Sequence edits to a minibinder against a glyoxalase from Pseudomonadota

Target sequence: MKPTAINYLELPACNIQATQRFFKTVFNWQFQDYGPDYTEFKDTAITGGFYRSELESRVATGGALVVFYAENLPQIQSKIKAAGGSIIKPIFEFPGGKRFHFLEPSGNEFAVWSDT

Starting binder sequence: NGDPAEAERLARRIKELLKEAEPRAKRRGKMEPFLRLTRMFREAERRGELDAAAARRHLDNLIDFLAALEEMERQ

In silico complex, binder last:
């Protein structure tokens, strides 16, 4: 464990089962459940968990934006929609690449970026 | 709703399991989920939102958490 490194990511989820199915399907995450109200994702670059809550992590209300990288944004965007996610900002350009934002089934906001 | 006496019994059982779980969670590096489960229970208790059904949910969370810790200890 590296001192001062980001070690754990904790997010709310009102529908834990839907959220874990989404991340398993789109990003191949695996989970360890701790009852119906907490699930921990593992085999990821950073360990973390979802806890049952009606809160949503959104940029507009000050939530940290977690950004994935992918080489083919249209492809991952299609996977996200098919798995029950929704696109809230379509693909846009910025210096250095392209990005879009999505909501997963519990309403938490994420982004995916690419330099290709 | 639910039986208030049952909610109280479940809350006492939850507190017992929290005391058992804490040192085991620390040993297995699972303090973040432990602290979250503890906070969820304590806040429900503080807000008076711990009826028998809610208490049973919190108890189930801890039973599953302890079972997961026990499995890790066997590996």
């Amino acid at each position: 464990m590296k001192p001062t490194a980001i070690n754990y990511l904790e997010l709310p989820a009102c529908n834990i089962q839907a959220t874990q199915r989404f991340f398993k399907t789109v990003f191949n995450w695996q989970f360890q459940d701790y009852g119906p109200d907490y699930t921990e994702f593992k085999d990821t670059a950073i360990t973390g968990g979802f806890y049952r809550s009606e809160l949503e992590s959104r940029v507009a209300t000050g939530g940290a934006l977690v950004v994935f990288y992918a080489e083919n944004l249209p492809q991952i965007q299609s996977k996200i929609k098919a798995a029950g996610g929704s696109i809230i900002k379509p693909i846009f350009e910025f210096p250095g690449g392209k990005r879009f934002h999505f909501l997963e089934p519990s309403g938490n906001e994420f982004a995916v970026w690419s330099d290709t | 709703n639910g039986d208030p006496a049952e909610a109280e019994r479940l809350a006492r059982r939850i507190k017992e399991l929290l005391k058992e779980a804490e040192p085991r969670a620390k040993r297995r590096g699972k303090m973040e989920p432990f602290l979250r489960l503890t906070r969820m229970f304590r806040e429900a208790e503080r807000r008076g939102e711990l009826d028998a059904a809610a208490a049973r949910r919190h108890l189930d969370n801890l039973i599953d958490f302890l079972a997961a810790l026990e499995e890790m200890e066997r590996q």

All structures and binding outcomes described here were computed from models of the complex, and none was measured.

In round 1, changing the binder's glutamate 32 to arginine, proline 33 to glycine and methionine 72 to phenylalanine was expected to weaken binding greatly. Glu32 and Pro33, on helix 2, had both rested against target Tyr8, and Pro33 also met Tyr34 and Tyr38, while Met72 on helix 3 only grazed Tyr34. The variant could not be placed reliably on the target. Losing the proline ring from this aromatic patch may have mattered, but the edits were not separated.

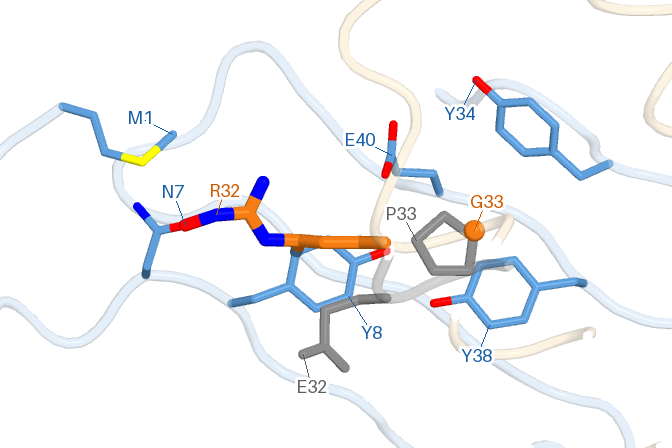
Glutamate 32 to arginine and proline 33 to glycine near target Tyr8, Tyr34 and Tyr38, with old side chains gray, new ones orange and target residues blue. Dashes in these pictures mark polar contacts in a single prediction; a bond that most other predictions lack is treated as absent in the text.

The round 2 variant, arginine 13 to glutamate, was predicted to bind about as well as the starting design. Neither side chain at this helix 1 position kept a steady contact with the target, which probably explained the tolerance of a charge reversal.

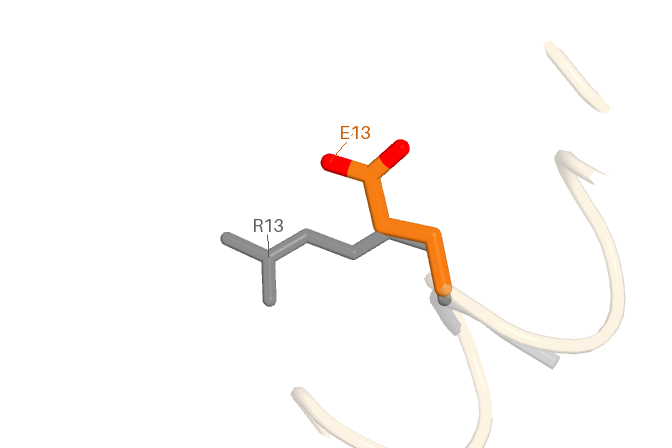
Arginine 13 to glutamate, with no target residue close enough to be drawn.

Round 3, lysine 30 to isoleucine, likely gave a poorer binder. Lys30 on helix 2 had formed a salt bridge with target Glu40, whereas the uncharged isoleucine lay against Tyr34. Binder Asn61 gained a contact with target Pro36, but Pro33 left target Tyr8, and Asp64 lost its hold on target Tyr34 and the Gly35 backbone. The new hydrophobic contact apparently did not repay these losses.

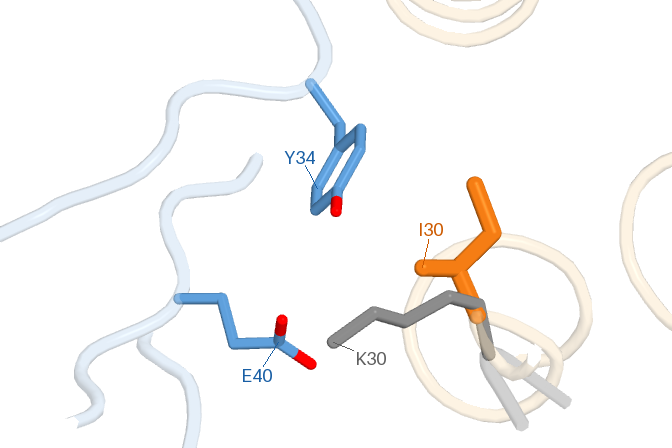
Lysine 30 to isoleucine, with target Tyr34 and Glu40.

Round 4 evaluated arginine 57 to tyrosine, and the prediction was strongly unfavorable. Arg57 on helix 3 had formed a salt bridge with target Asp37, while lying near the like-charged Arg52. With tyrosine, no dependable complex emerged. A rigid aromatic ring may have fitted poorly beside the target loop carrying Asp37.

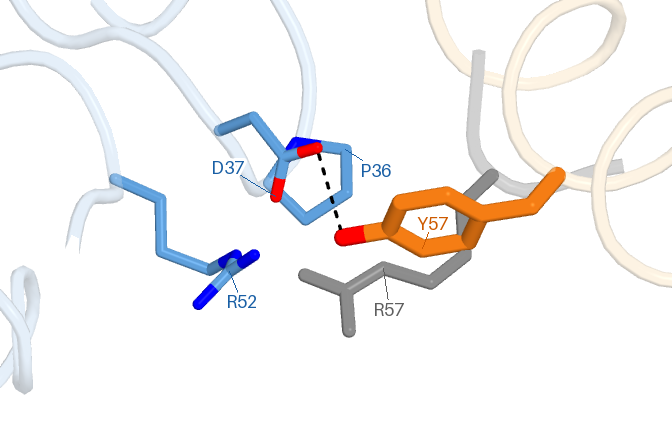
Arginine 57 to tyrosine, with target Pro36, Asp37 and Arg52.

In round 5, proline 33 to phenylalanine, arginine 36 to asparagine and asparagine 61 to glutamate were together a large predicted loss for binding. Besides Pro33, this replaced Arg36 on helix 2, which paired with target Glu10 and lay against Tyr38 and Tyr51, and Asn61 on helix 3, which hydrogen-bonded to the side chain and backbone of target Asp37. The binder's position became uncertain. Asparagine could not supply a salt bridge and glutamate might have repelled Asp37, but no single cause could be assigned.

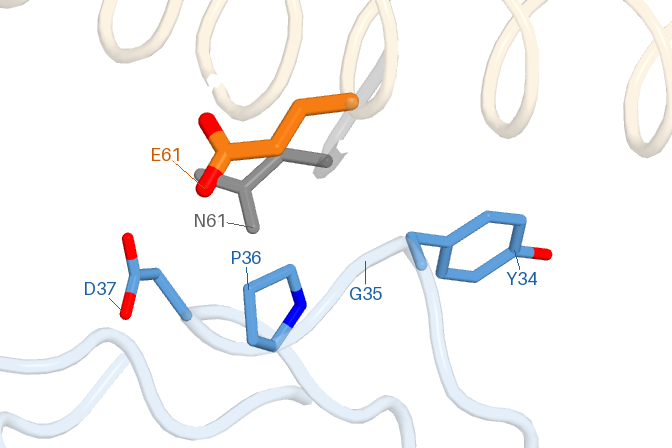
Asparagine 61 to glutamate, with target Tyr34, Gly35, Pro36 and Asp37.

Arginine 57 to glutamine, in round 6, was expected to leave binding much as it was. Glutamine replaced the salt bridge with a hydrogen bond to target Asp37, touched Pro36 and brought no positive charge near Arg52. These changes seemed to balance, suggesting that the charge itself was dispensable.

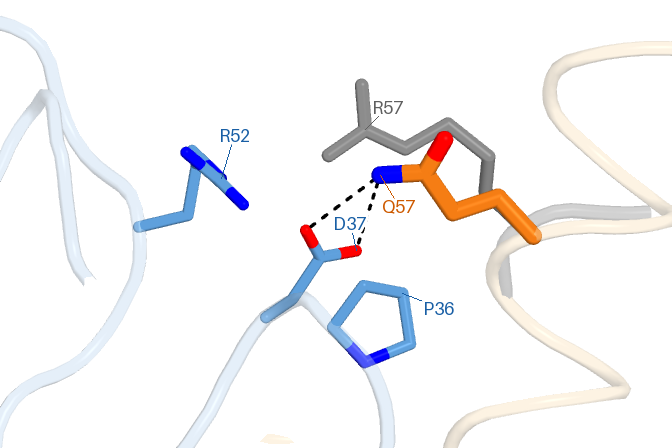
Arginine 57 to glutamine, with target Pro36, Asp37 and Arg52.

The round 7 variant, methionine 40 to glycine, was predicted to bind far less tightly than the best design so far, still the starting sequence. Met40 on helix 2 had only brushed target Asp37, Tyr51 and Arg52, yet the variant found no well-defined placement. Such light contacts did not explain the loss, though glycine may have destabilized the helix or left a cavity.

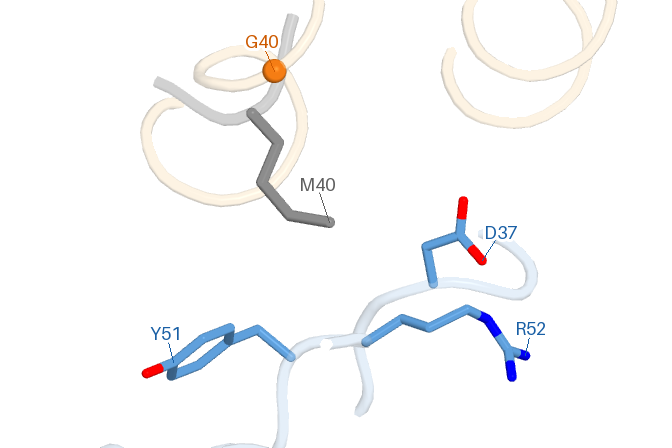
Methionine 40 to glycine, with target Asp37, Tyr51 and Arg52.

Round 8, arginine 57 to serine, gave a binder likely on par with the best design so far. Like glutamine, serine hydrogen-bonded to target Asp37. Polar side chains of quite different lengths thus appeared to serve here, and tyrosine's bulky ring remained a plausible reason for its exception.

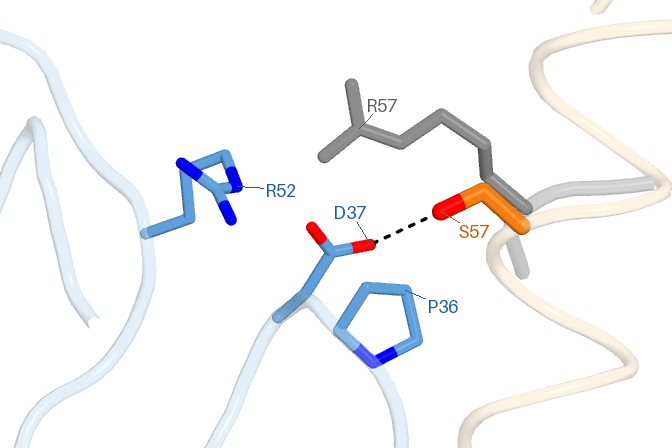
Arginine 57 to serine, with target Pro36, Asp37 and Arg52.

Round 9 assessed arginine 36 to methionine, methionine 40 to phenylalanine and aspartate 60 to serine, and the computed verdict was strongly unfavorable. Methionine could not keep the salt bridge to target Glu10, phenylalanine added bulk at position 40, and Asp60 on helix 3 had only skimmed target Gly35 and Pro36. The modelled complex was unreliable, and each edit's share remained unknown.

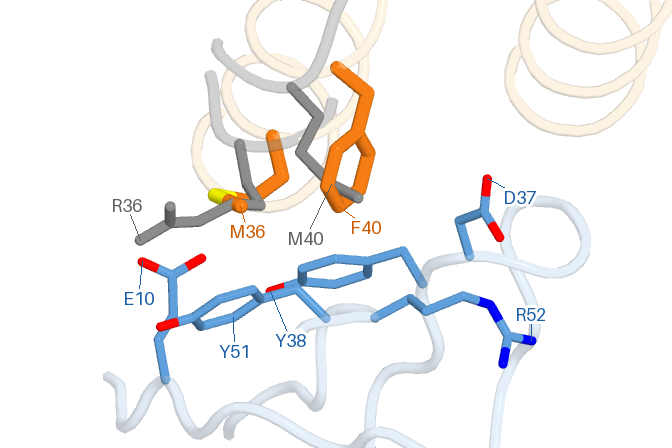
Arginine 36 to methionine and methionine 40 to phenylalanine, with target Glu10, Asp37, Tyr38, Tyr51 and Arg52.

In round 10, methionine 40 to glutamine was a large predicted loss for binding, and again the binder had no clear placement. Glutamine is close to methionine in size and suits a helix, so the explanations offered for glycine could not cover both results. The hydrophobic character of Met40 may have been needed, perhaps to support the binder's own fold.

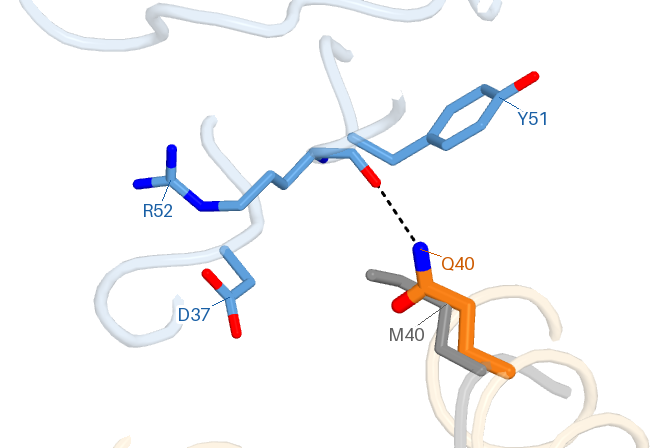
Methionine 40 to glutamine, with target Asp37, Tyr51 and Arg52.

Glutamate 32 to proline, in round 11, was expected to improve binding. Proline kept the contact with target Tyr8 while removing a negative charge close to target Glu10. Relief of that repulsion was a plausible cause, and proline may also have steadied the start of helix 2. Arginine had removed the same charge in round 1, but other edits obscured its effect. The Pro32 variant became the best design so far and the basis for further edits.

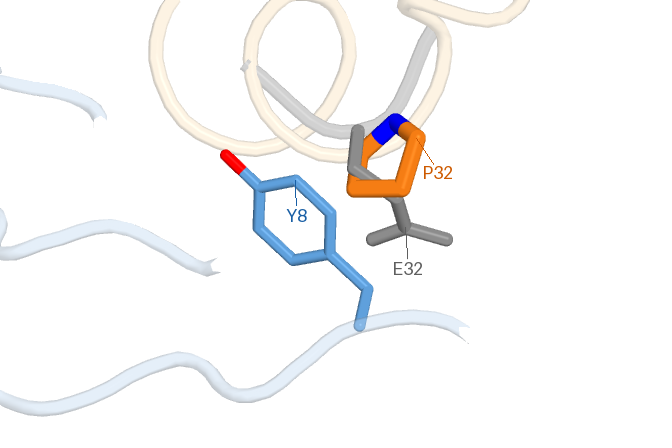
Glutamate 32 to proline, with target Tyr8.

The round 12 variant, aspartate 64 to serine, was predicted to bind about as well as the best design so far. On helix 3, serine preserved the contact with target Tyr34 and the hydrogen bond to the Gly35 backbone, though it no longer lay against Gly35. A small polar group seemed sufficient, but the edit was not retained in this round.

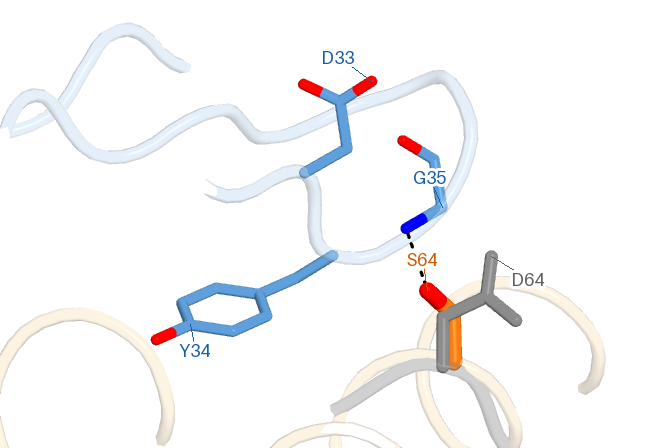
Aspartate 64 to serine, with target Asp33, Tyr34 and Gly35.

Round 13, isoleucine 14 to threonine, likely left the binder on par with the best design so far. Neither residue engaged the target persistently, consistent with this part of helix 1 lying outside the interface.

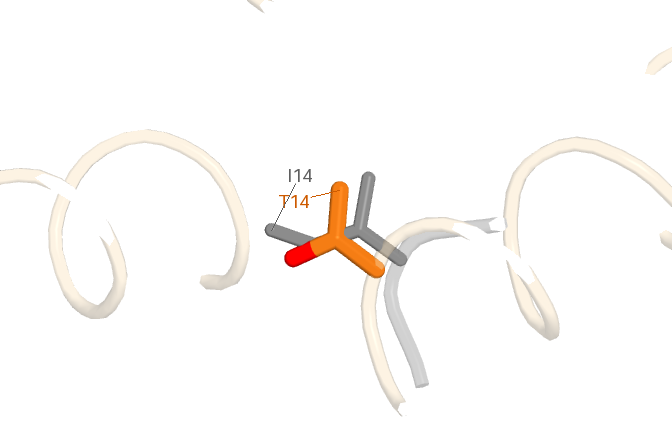
Isoleucine 14 to threonine, with no target residue near enough to be shown.

Round 14 examined proline 32 to arginine, proline 33 to serine and asparagine 61 to arginine, and the prediction was strongly unfavorable. The edits removed both proline rings from the target's tyrosine patch and put a much longer side chain where Asn61 had met target Asp37. No trustworthy arrangement resulted, and any of these changes could have contributed.

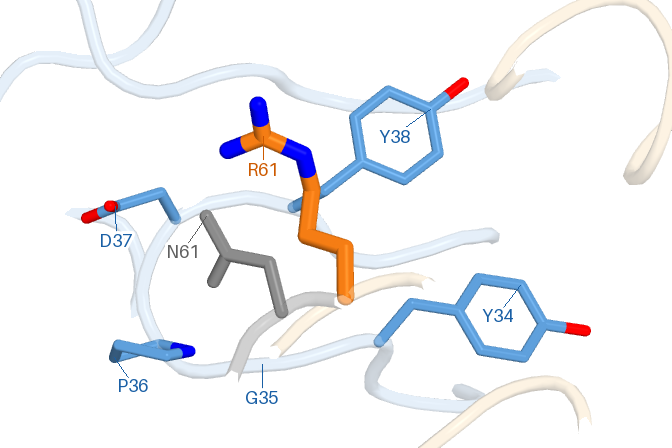
Asparagine 61 to arginine, with target Tyr34, Gly35, Pro36, Asp37 and Tyr38.

In round 15, lysine 30 to arginine, asparagine 61 to histidine and aspartate 64 to asparagine were jointly a large predicted loss for binding. Arg30 kept the salt bridge to target Glu40 but fitted less closely against it. His61 touched target Tyr34 and Gly35 and still hydrogen-bonded to Asp37, though not to its backbone. Asn64 stayed against Tyr34 without bonding to the Gly35 backbone. Binder Pro33 and Ala68 also lost contact with target Tyr34 and Gln32, respectively. The missing backbone hydrogen bonds suggested a poorer fit along the target, although no edit was isolated.

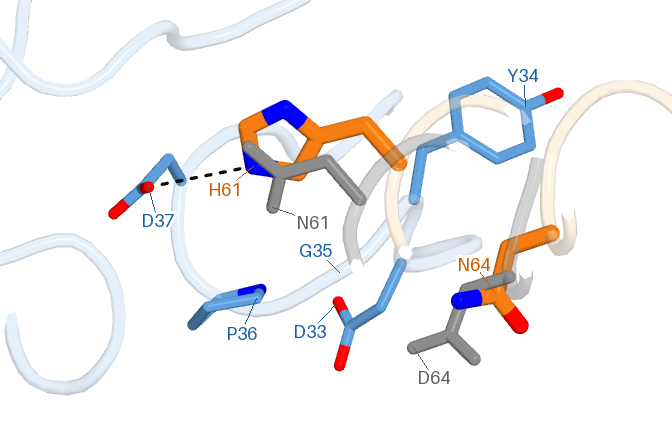
Asparagine 61 to histidine and aspartate 64 to asparagine, with target Asp33, Tyr34, Gly35, Pro36 and Asp37.

In round 16, aspartate 51 to threonine, aspartate 60 to glutamate and aspartate 64 to serine were expected to improve binding. Position 51, in a binder loop, made no lasting target contact before or after. The longer Glu60 settled against target Pro36, and Ser64 hydrogen-bonded to the backbone of both target Asp33 and Gly35 while staying against Tyr34. Helix 3 may therefore have been better seated. Because Ser64 alone had been neutral and the others were not tested alone, the gain could be credited only to the combination. All three edits were carried forward.

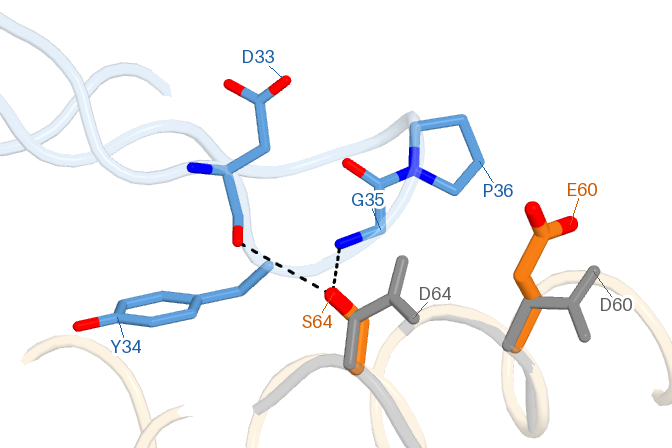
Aspartate 64 to serine and aspartate 60 to glutamate, with target Asp33, Tyr34, Gly35 and Pro36.

The round 17 variant, asparagine 61 to leucine, was predicted to bind far less tightly than the best design so far, and its position on the target was unresolved. Leucine is similar to asparagine in shape, but its side chain cannot hydrogen-bond to target Asp37. Together with the earlier variants at this position, the result suggested a need for a compact amide that reaches both the side chain and backbone of Asp37.

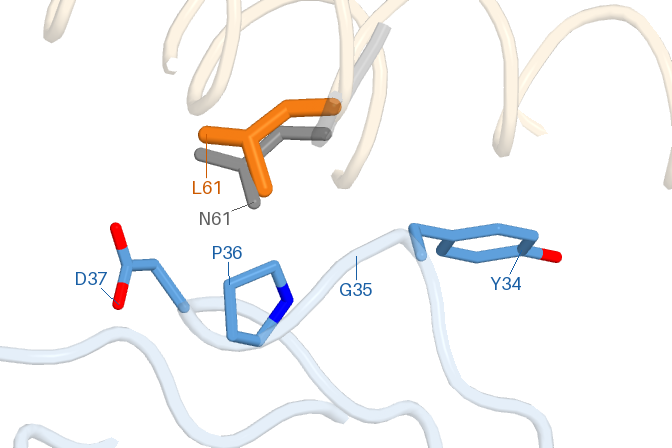
Asparagine 61 to leucine, with target Tyr34, Gly35, Pro36 and Asp37.

The best design overall came from round 16 and carried Pro32, Thr51, Glu60 and Ser64. It was predicted to bind far better than the starting design, with a confidently modelled interface.

Final binder sequence: NGDPAEAERLARRIKELLKEAEPRAKRRGKMPPFLRLTRMFREAERRGELTAAAARRHLENLISFLAALEEMERQ

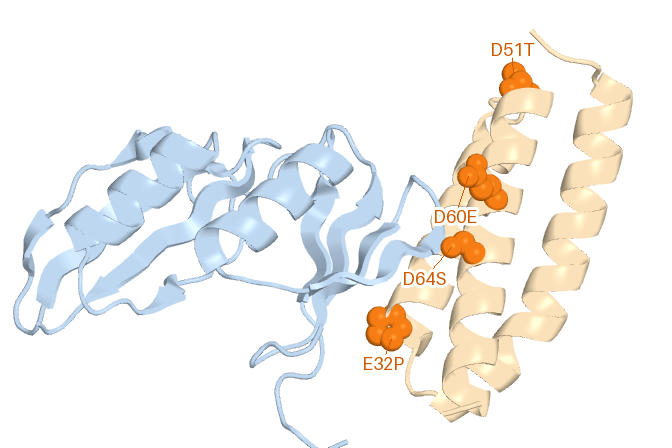
The final complex, with the target pale blue, the binder pale orange and side chains that differ from the start shown as orange spheres.

The predictions favored a binder that covered the target's tyrosines with compact rings and met its acidic residues with positive or hydrogen-bonding groups. On binder helix 2, this meant Pro32 against target Tyr8, Pro33 against Tyr8, Tyr34 and Tyr38, and Lys30 and Arg36 paired with Glu40 and Glu10, although Pro33 and Arg36 were never edited alone. On helix 3, it meant Asn61 bonded to target Asp37, with arginine, glutamine or serine at position 57 as a further partner. Glu60 against target Pro36 and a small polar Ser64 along the target backbone were favored in combination with Thr51, while the unedited Phe65 and Ala68 covered target Tyr34. The predictions argued against an acidic residue at binder position 32, isoleucine at 30, tyrosine at 57, leucine at 61, and replacing Met40 with glycine or glutamine, despite its slight contact with the target.